Student: The target is a lipoprotein SmpA/OmlA domain-containing protein from unclassified Elusimicrobiota.

Target sequence: MKTFFKLSAFFILLSGAAGCITVGREFSTSTIPGIIIGTTTMNEIRGTYGEPYRKGIDDGDLTWTYVRYRISVFSGNYTRDLYIKFDKAGVVRSYSYNTSFPDEEVSVKP

Starting nanobody: QVQLVESGGGLVQAGGSLRLSCAASGSISSNNIMGWYRQAPGKQRELVAAIASLGIKGYADSVKGRFTLSRDNAKNTVYLQMNSLKPEDTAVYYCNVRQSGDYWGQGTQVTVSS

Predicted structure:
Amino acid sequence: MKTFFKLSAFFILLSGAAGCITVGREFSTSTIPGIIIGTTTMNEIRGTYGEPYRKGIDDGDLTWTYVRYRISVFSGNYTRDLYIKFDKAGVVRSYSYNTSFPDEEVSVKP
Amino acid sequence: QVQLVESGGGLVQAGGSLRLSCAASGSISSNNIMGWYRQAPGKQRELVAAIASLGIKGYADSVKGRFTLSRDNAKNTVYLQMNSLKPEDTAVYYCNVRQSGDYWGQGTQVTVSS
Repeated sequence: MKTFFKLSAFFILLSGAAGCITVGREFSTSTIPGIIIGTTTMNEIRGTYGEPYRKGIDDGDLTWTYVRYRISVFSGNYTRDLYIKFDKAGVVRSYSYNTSFPDEEVSVKP
Repeated sequence: QVQLVESGGGLVQAGGSLRLSCAASGSISSNNIMGWYRQAPGKQRELVAAIASLGIKGYADSVKGRFTLSRDNAKNTVYLQMNSLKPEDTAVYYCNVRQSGDYWGQGTQVTVSS
């Protein structure tokens, strides 16, 4: 058990490291146009996107950030991030979505 | 055009520390990724650490816990603090800015003696 586990852990670590860095996890992007400024709540965001990668404060407002980055030695970054500000009542005040995919449509409804 | 100026490389004994700096100047986009790559003799260049404009950063597994990347956005400068250095960390370290394309520094040698 010990010897086999050590060998397995060692091989897993080596096989995962070469050539790229990944950050965060996949999150739904098709639902982003459905975020309604002034209406969508913090609970609804958590239900759709899960726990945020980062929580913060921006100009006194709570913020949640969702990210999925994959940065490669060779070419082609795969980057998506969703940044959401909430008012004191926990309602979306604003959000921004950035993507490295040039064909991906991005829309915001006020 | 982007110009990159690297500094801080050198010779250090195993267990020691070095701090690399890379200052970027020129046409830097607001959505960029800055990072450090390294290449040892006879090996392919590998990604060490990268930081995006939102301050989200990531590390290769081989350096996690030992290396710390930070960025001063006002100066477009990144710093790589390298602690607990090992002979395996010996390489030429290259700074990179990735935006609509890749821009590279000339490289700085890091040599870790046992």

Tutor: All structures and binding effects here are model predictions, not experimental findings.

Student: What does the binder substitution I56Q do in the first trial?

Tutor: It ranks worse, so the starting nanobody remains the working design. I56, in CDR2, rests against target Y53, R54, V67 and Y69, while the variant has no reliable pose. Polar glutamine probably suits this largely nonpolar patch poorly.

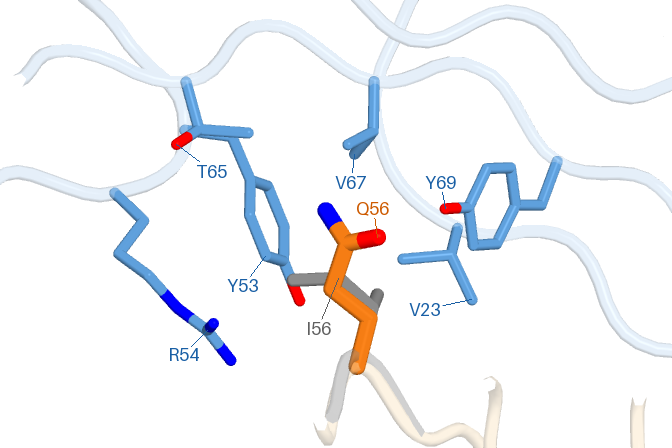
I56Q laid onto the earlier pose, with the old side chain gray, the new orange, and target residues including Y53 and V67 blue. Only one of the repeated predictions is pictured each time, with dashes for its possible hydrogen bonds; the text counts only contacts that most of the models share.

Student: What about A52F with G58W?

Tutor: Predicted affinity increases, and both CDR2 substitutions are kept. Alanine met target Y69; F52 also reaches V23 and I71. W58 lies against target I21 and V23, which glycine only grazed. The pose shifts, adding a hydrogen bond from binder S53 to target D81 but costing contacts from binder Y37, L47 and R98. The rings plausibly bury more nonpolar surface, though neither earns separate credit.

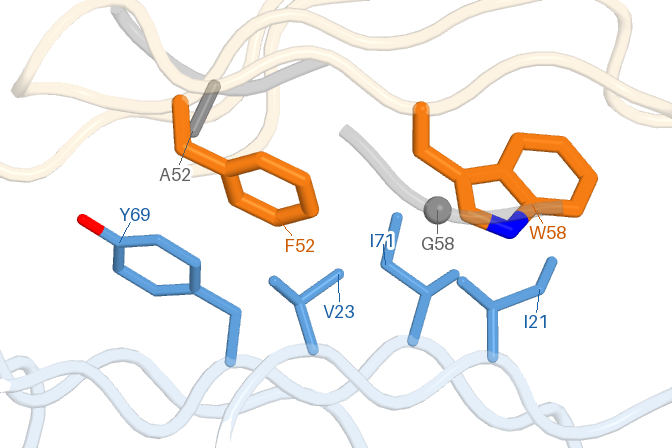
A52F and G58W with target I21, V23, Y69 and I71.

Student: And N31H with I56Y?

Tutor: That pair ranks far worse and is dropped. N31, in CDR1, hydrogen-bonded to the backbone of target T99, but the variant cannot be placed confidently. Tyrosine may crowd isoleucine's site, though histidine could also be responsible.

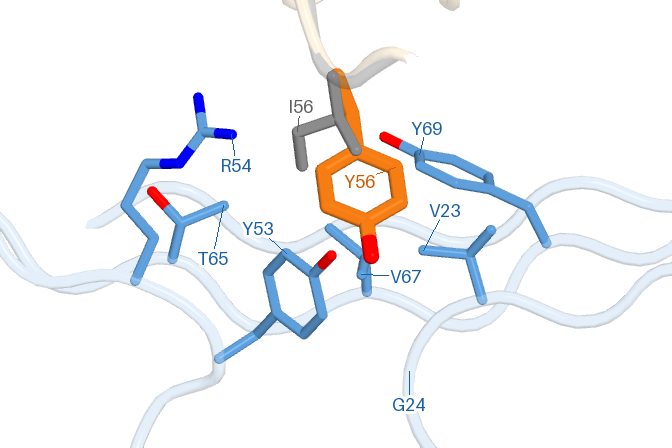
I56Y laid onto the earlier pose near target Y53, V67 and Y69.

Student: How do L54I and I56L fare?

Tutor: They are expected to hurt greatly, so neither stays. Binder L54 lay against target D81, and I56 against its nonpolar patch; now no dependable pose emerges. Both substitutions only rearrange branching, which suggests that shape matters here.

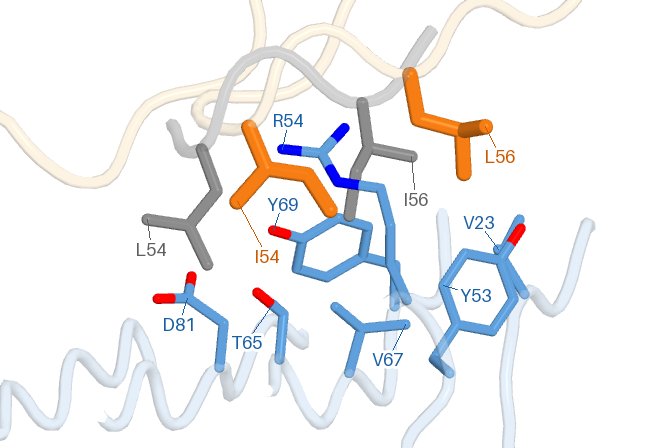
L54I and I56L with target R54, V67, Y69 and D81.

Student: What happens with A50D and F52P?

Tutor: Predicted affinity decreases sharply, and both are discarded. A50, in CDR2, brushed target I71, which binder F52 also covered. Without a trustworthy pose, I can only infer that removing the ring, constraining the backbone or adding charge there is costly.

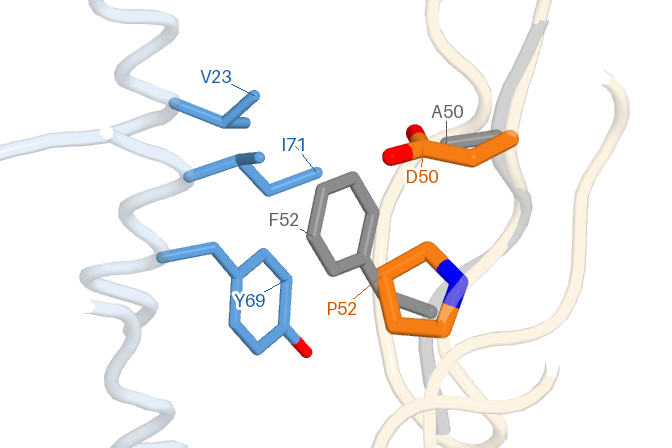
A50D and F52P laid onto the earlier pose by target V23, Y69 and I71.

Student: What does R98D do in CDR3?

Tutor: The modelled interaction gets stronger, and D98 joins the working design. Arginine leaned on target N77; the shorter aspartate keeps that contact and adds a hydrogen bond, a likely reason for the gain. Binder N31 also gains packing against target T99, and binder Q44 against target F10.

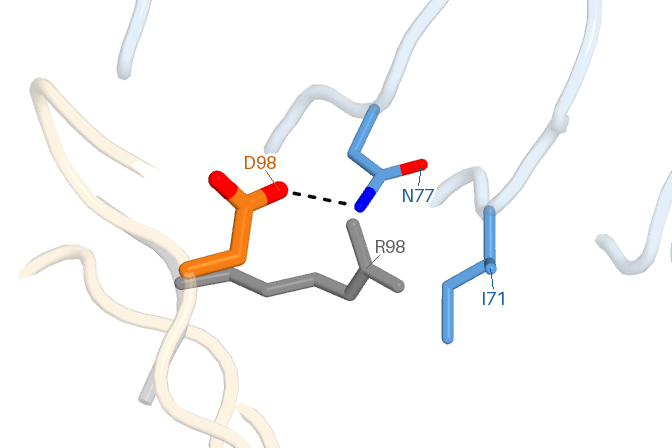
R98D with target I71 and N77.

Student: And L54F?

Tutor: It ranks worse, so leucine stays. The ring keeps the backbone hydrogen bond to target R54 and extends from D81 to T65 and Y83. However, binder S53 loses its bond to target D81, and the new binder N31 and Q44 contacts vanish, perhaps outweighing the extra packing.

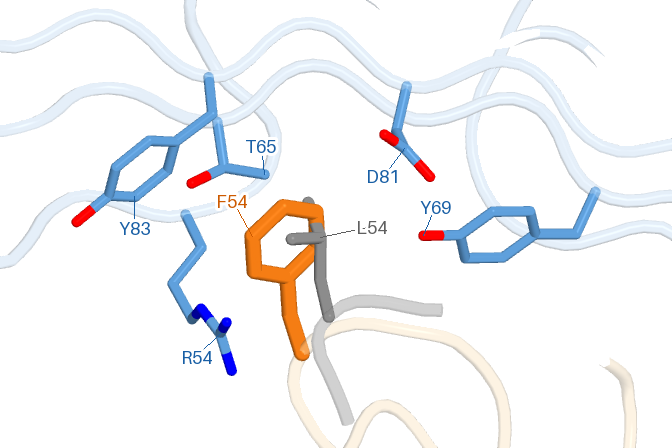
L54F with target T65, D81 and Y83.

Student: How about N31H with L54K?

Tutor: This is expected to be a much weaker binder and is set aside. K54 forms a salt bridge with target D81, but the pose shifts and H31 loses asparagine's hold on target T79, T99 and S100. The new charge pair apparently cannot compensate.

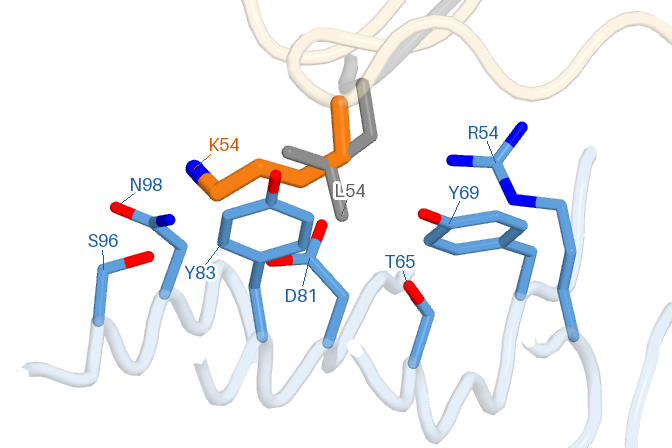
L54K with target R54, D81 and Y83.

Student: What comes of I33T with I56W?

Tutor: They rank far worse and are not kept. I33, in CDR1, sat against target I71, N77 and T79, and the variant has no convincing pose. Threonine offers less nonpolar surface, while tryptophan may overfill the space binder I56 occupied.

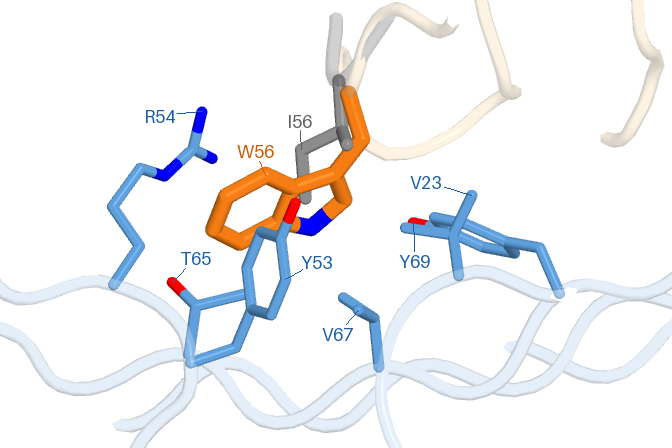
I56W laid onto the earlier pose near target Y53, V67 and Y69.

Student: What about S53R, L54F and G55D together?

Tutor: They are expected to help, and all three carry forward. R53 replaces serine's hydrogen bond to target D81 with a salt bridge and reaches target N98. F54 again adds target T65 and Y83, while D55 only skims target R54. Binder N31 and Q44 lose some packing. Since L54F alone ranked worse, its value may depend on its neighbours.

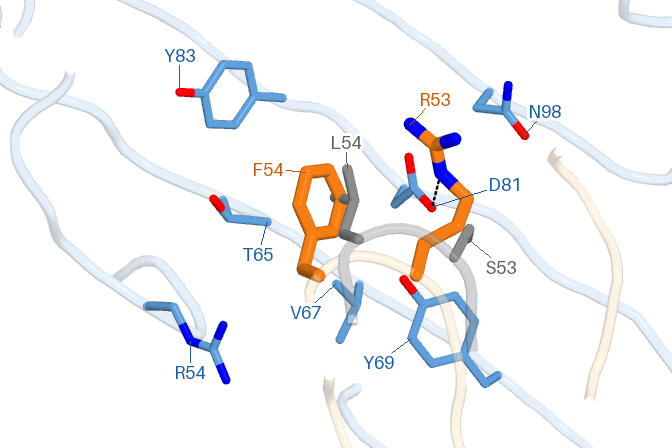
S53R and L54F with target T65, D81, Y83 and N98.

Student: And I33E with R53P?

Tutor: The modelled interaction gets far weaker, leaving the working design unchanged. No pose is reliable, but proline cannot keep the salt bridge to target D81, and glutamate would bring charge where isoleucine met target I71.

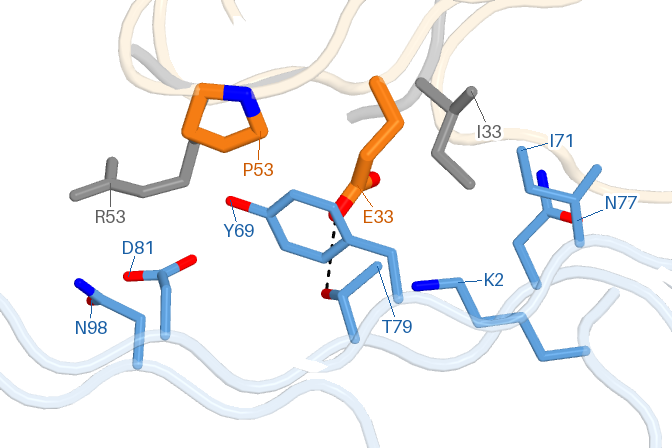
I33E and R53P with target I71, T79 and D81.

Student: What do N31T and N32S do?

Tutor: Predicted affinity increases, so both stay. T31 trades asparagine's hydrogen bonds to target N98 and T99 for a backbone bond to T79 and packing against T99 and S100. Binder position 32 has no steady contact either way, but binder S30 gains hydrogen bonds to target N98. CDR1 may simply sit better.

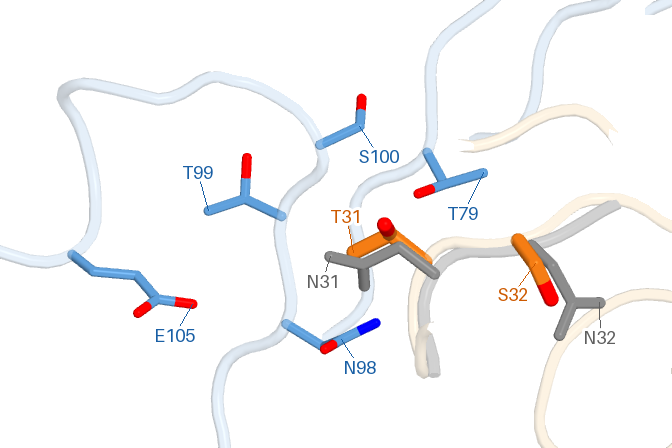
N31T and N32S with target T79, N98, T99 and S100.

Student: How do F52Y and R53T compare?

Tutor: They rank far worse and are dropped. The pose is uncertain. Threonine gives up the charge paired with target D81, and tyrosine would add a hydroxyl near target V23, Y69 and I71; either could matter.

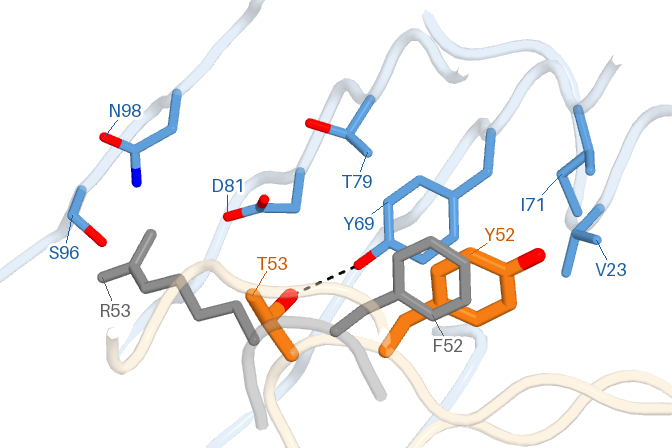
F52Y and R53T with target V23, Y69, I71 and D81.

Student: And F54M?

Tutor: It is expected to hurt, so F54 remains. Methionine meets the same target residues, R54, T65, D81 and Y83, so local contacts don't explain the result. Farther away, binder S30 loses its bonds to target N98.

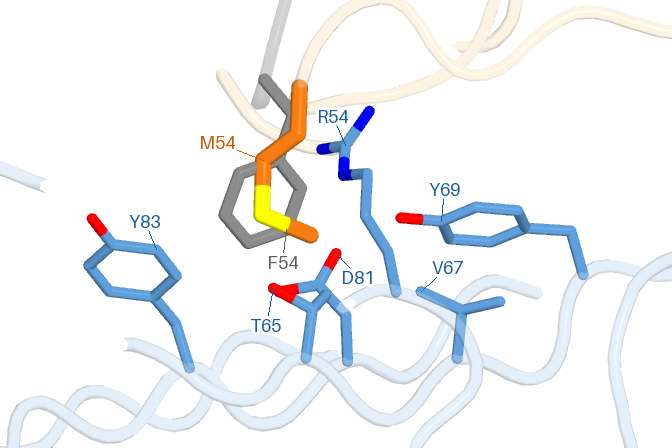
F54M with target R54, T65, D81 and Y83.

Student: What about I33N?

Tutor: Predicted affinity decreases steeply, and isoleucine is retained. Of its target partners I71, N77 and T79, asparagine only grazes T79. Binder S30 and T31 lose their hydrogen bonds too, suggesting that nonpolar packing here steadies CDR1.

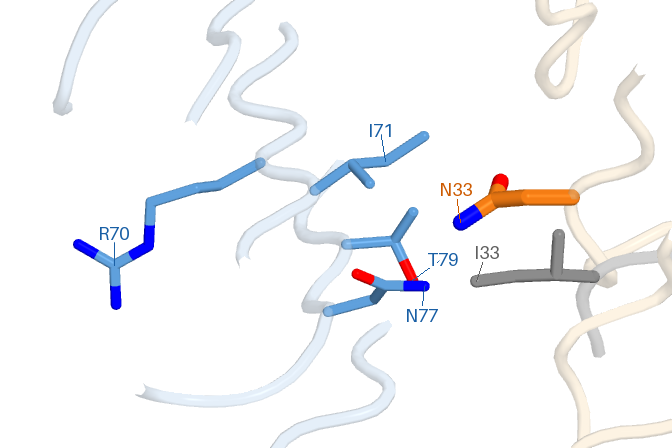
I33N with target I71, N77 and T79.

Student: And S30H with I33T?

Tutor: The modelled interaction gets much weaker, so neither is adopted. H30 loses serine's bonds to target N98, and the smaller T33 holds only target I71. Both losses could contribute.

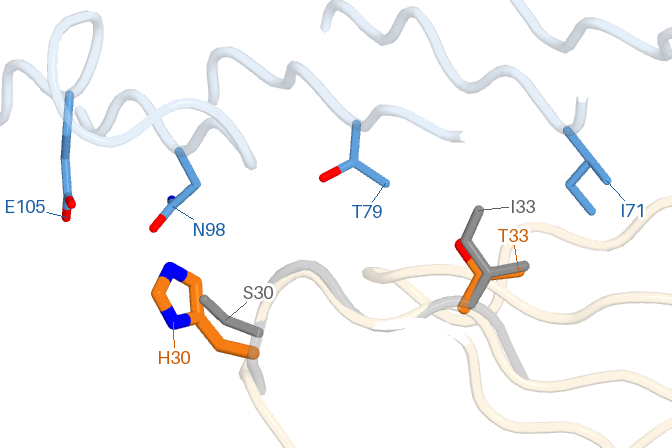
S30H and I33T near target I71, T79 and N98, with the old binder laid onto the new pose.

Student: What happens with T31N, R53S and F54L?

Tutor: This is expected to be a weaker binder, and the reversions are discarded. N31 adds a hydrogen bond to target T99, and S53 bonds to target Y69 and D81. Yet the salt bridge disappears, along with the ring's contacts to target T65 and Y83, which together seem worth more.

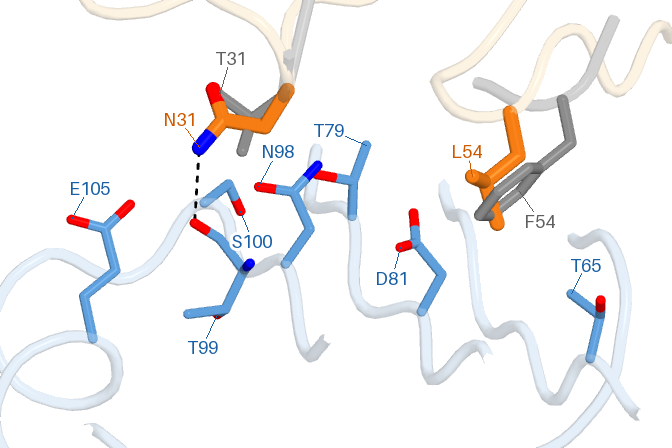
T31N and F54L with target T65, T79, D81 and T99.

Student: How about F52W with D98M?

Tutor: They rank far worse and are left out. W52 reaches target T79 as well as phenylalanine's partners, but binder I33 loses that contact and binder L47 loses target I71, hinting at crowding. M98 meets target I71 instead of hydrogen-bonding to N77.

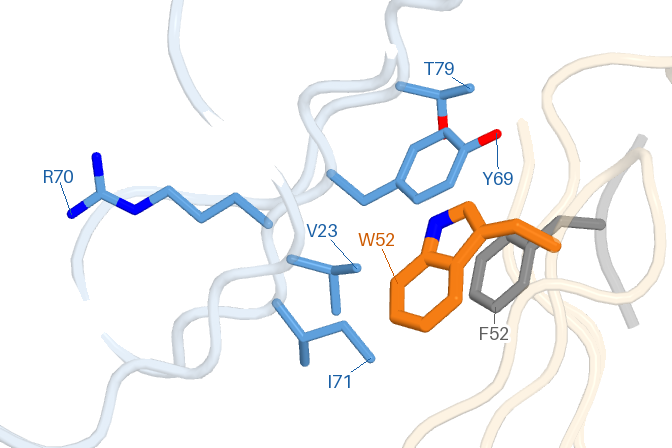
F52W with target V23, Y69, I71 and T79.

Student: Which design is best overall?

Tutor: The working design with N31T, N32S, A52F, S53R, L54F, G55D, G58W and R98D, which ranks far better than the start and has a confidently predicted interface.

Its sequence: QVQLVESGGGLVQAGGSLRLSCAASGSISSTSIMGWYRQAPGKQRELVAAIFRFDIKWYADSVKGRFTLSRDNAKNTVYLQMNSLKPEDTAVYYCNVDQSGDYWGQGTQVTVSS

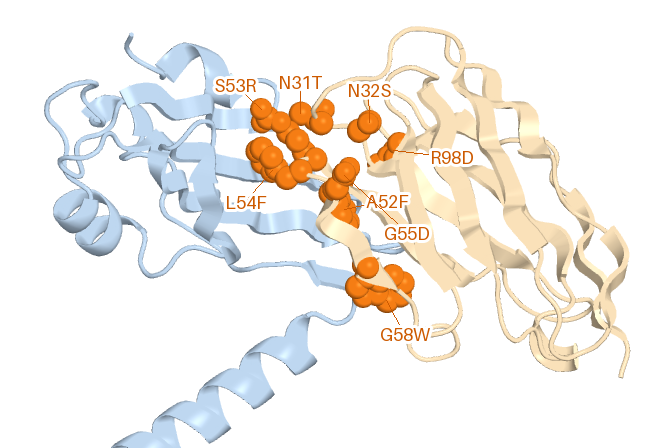
The whole final complex, with the target pale blue, the binder pale orange and side chains differing from the start as orange spheres.

Student: What does this target want from a binder?

Tutor: The predictions favor nonpolar cover across its strands: binder I33 against target I71 and T79, binder I56 against target Y53, V67 and Y69, and the binder's aromatic F52 and W58 over the patch spanning target I21, V23 and I71.

They also favor matched polar partners: binder R53 paired with target D81, with binder F54 alongside; binder D98 bonded to target N77; and the binder's small S30 and T31 beside target N98 to S100.

They disfavor polar residues at binder position 33 and glutamine at 56. Other replacements at 56, larger rings at 52, histidine at 30 or 31 and proline at 52 or 53 also look best avoided, although that evidence comes only from combined substitutions.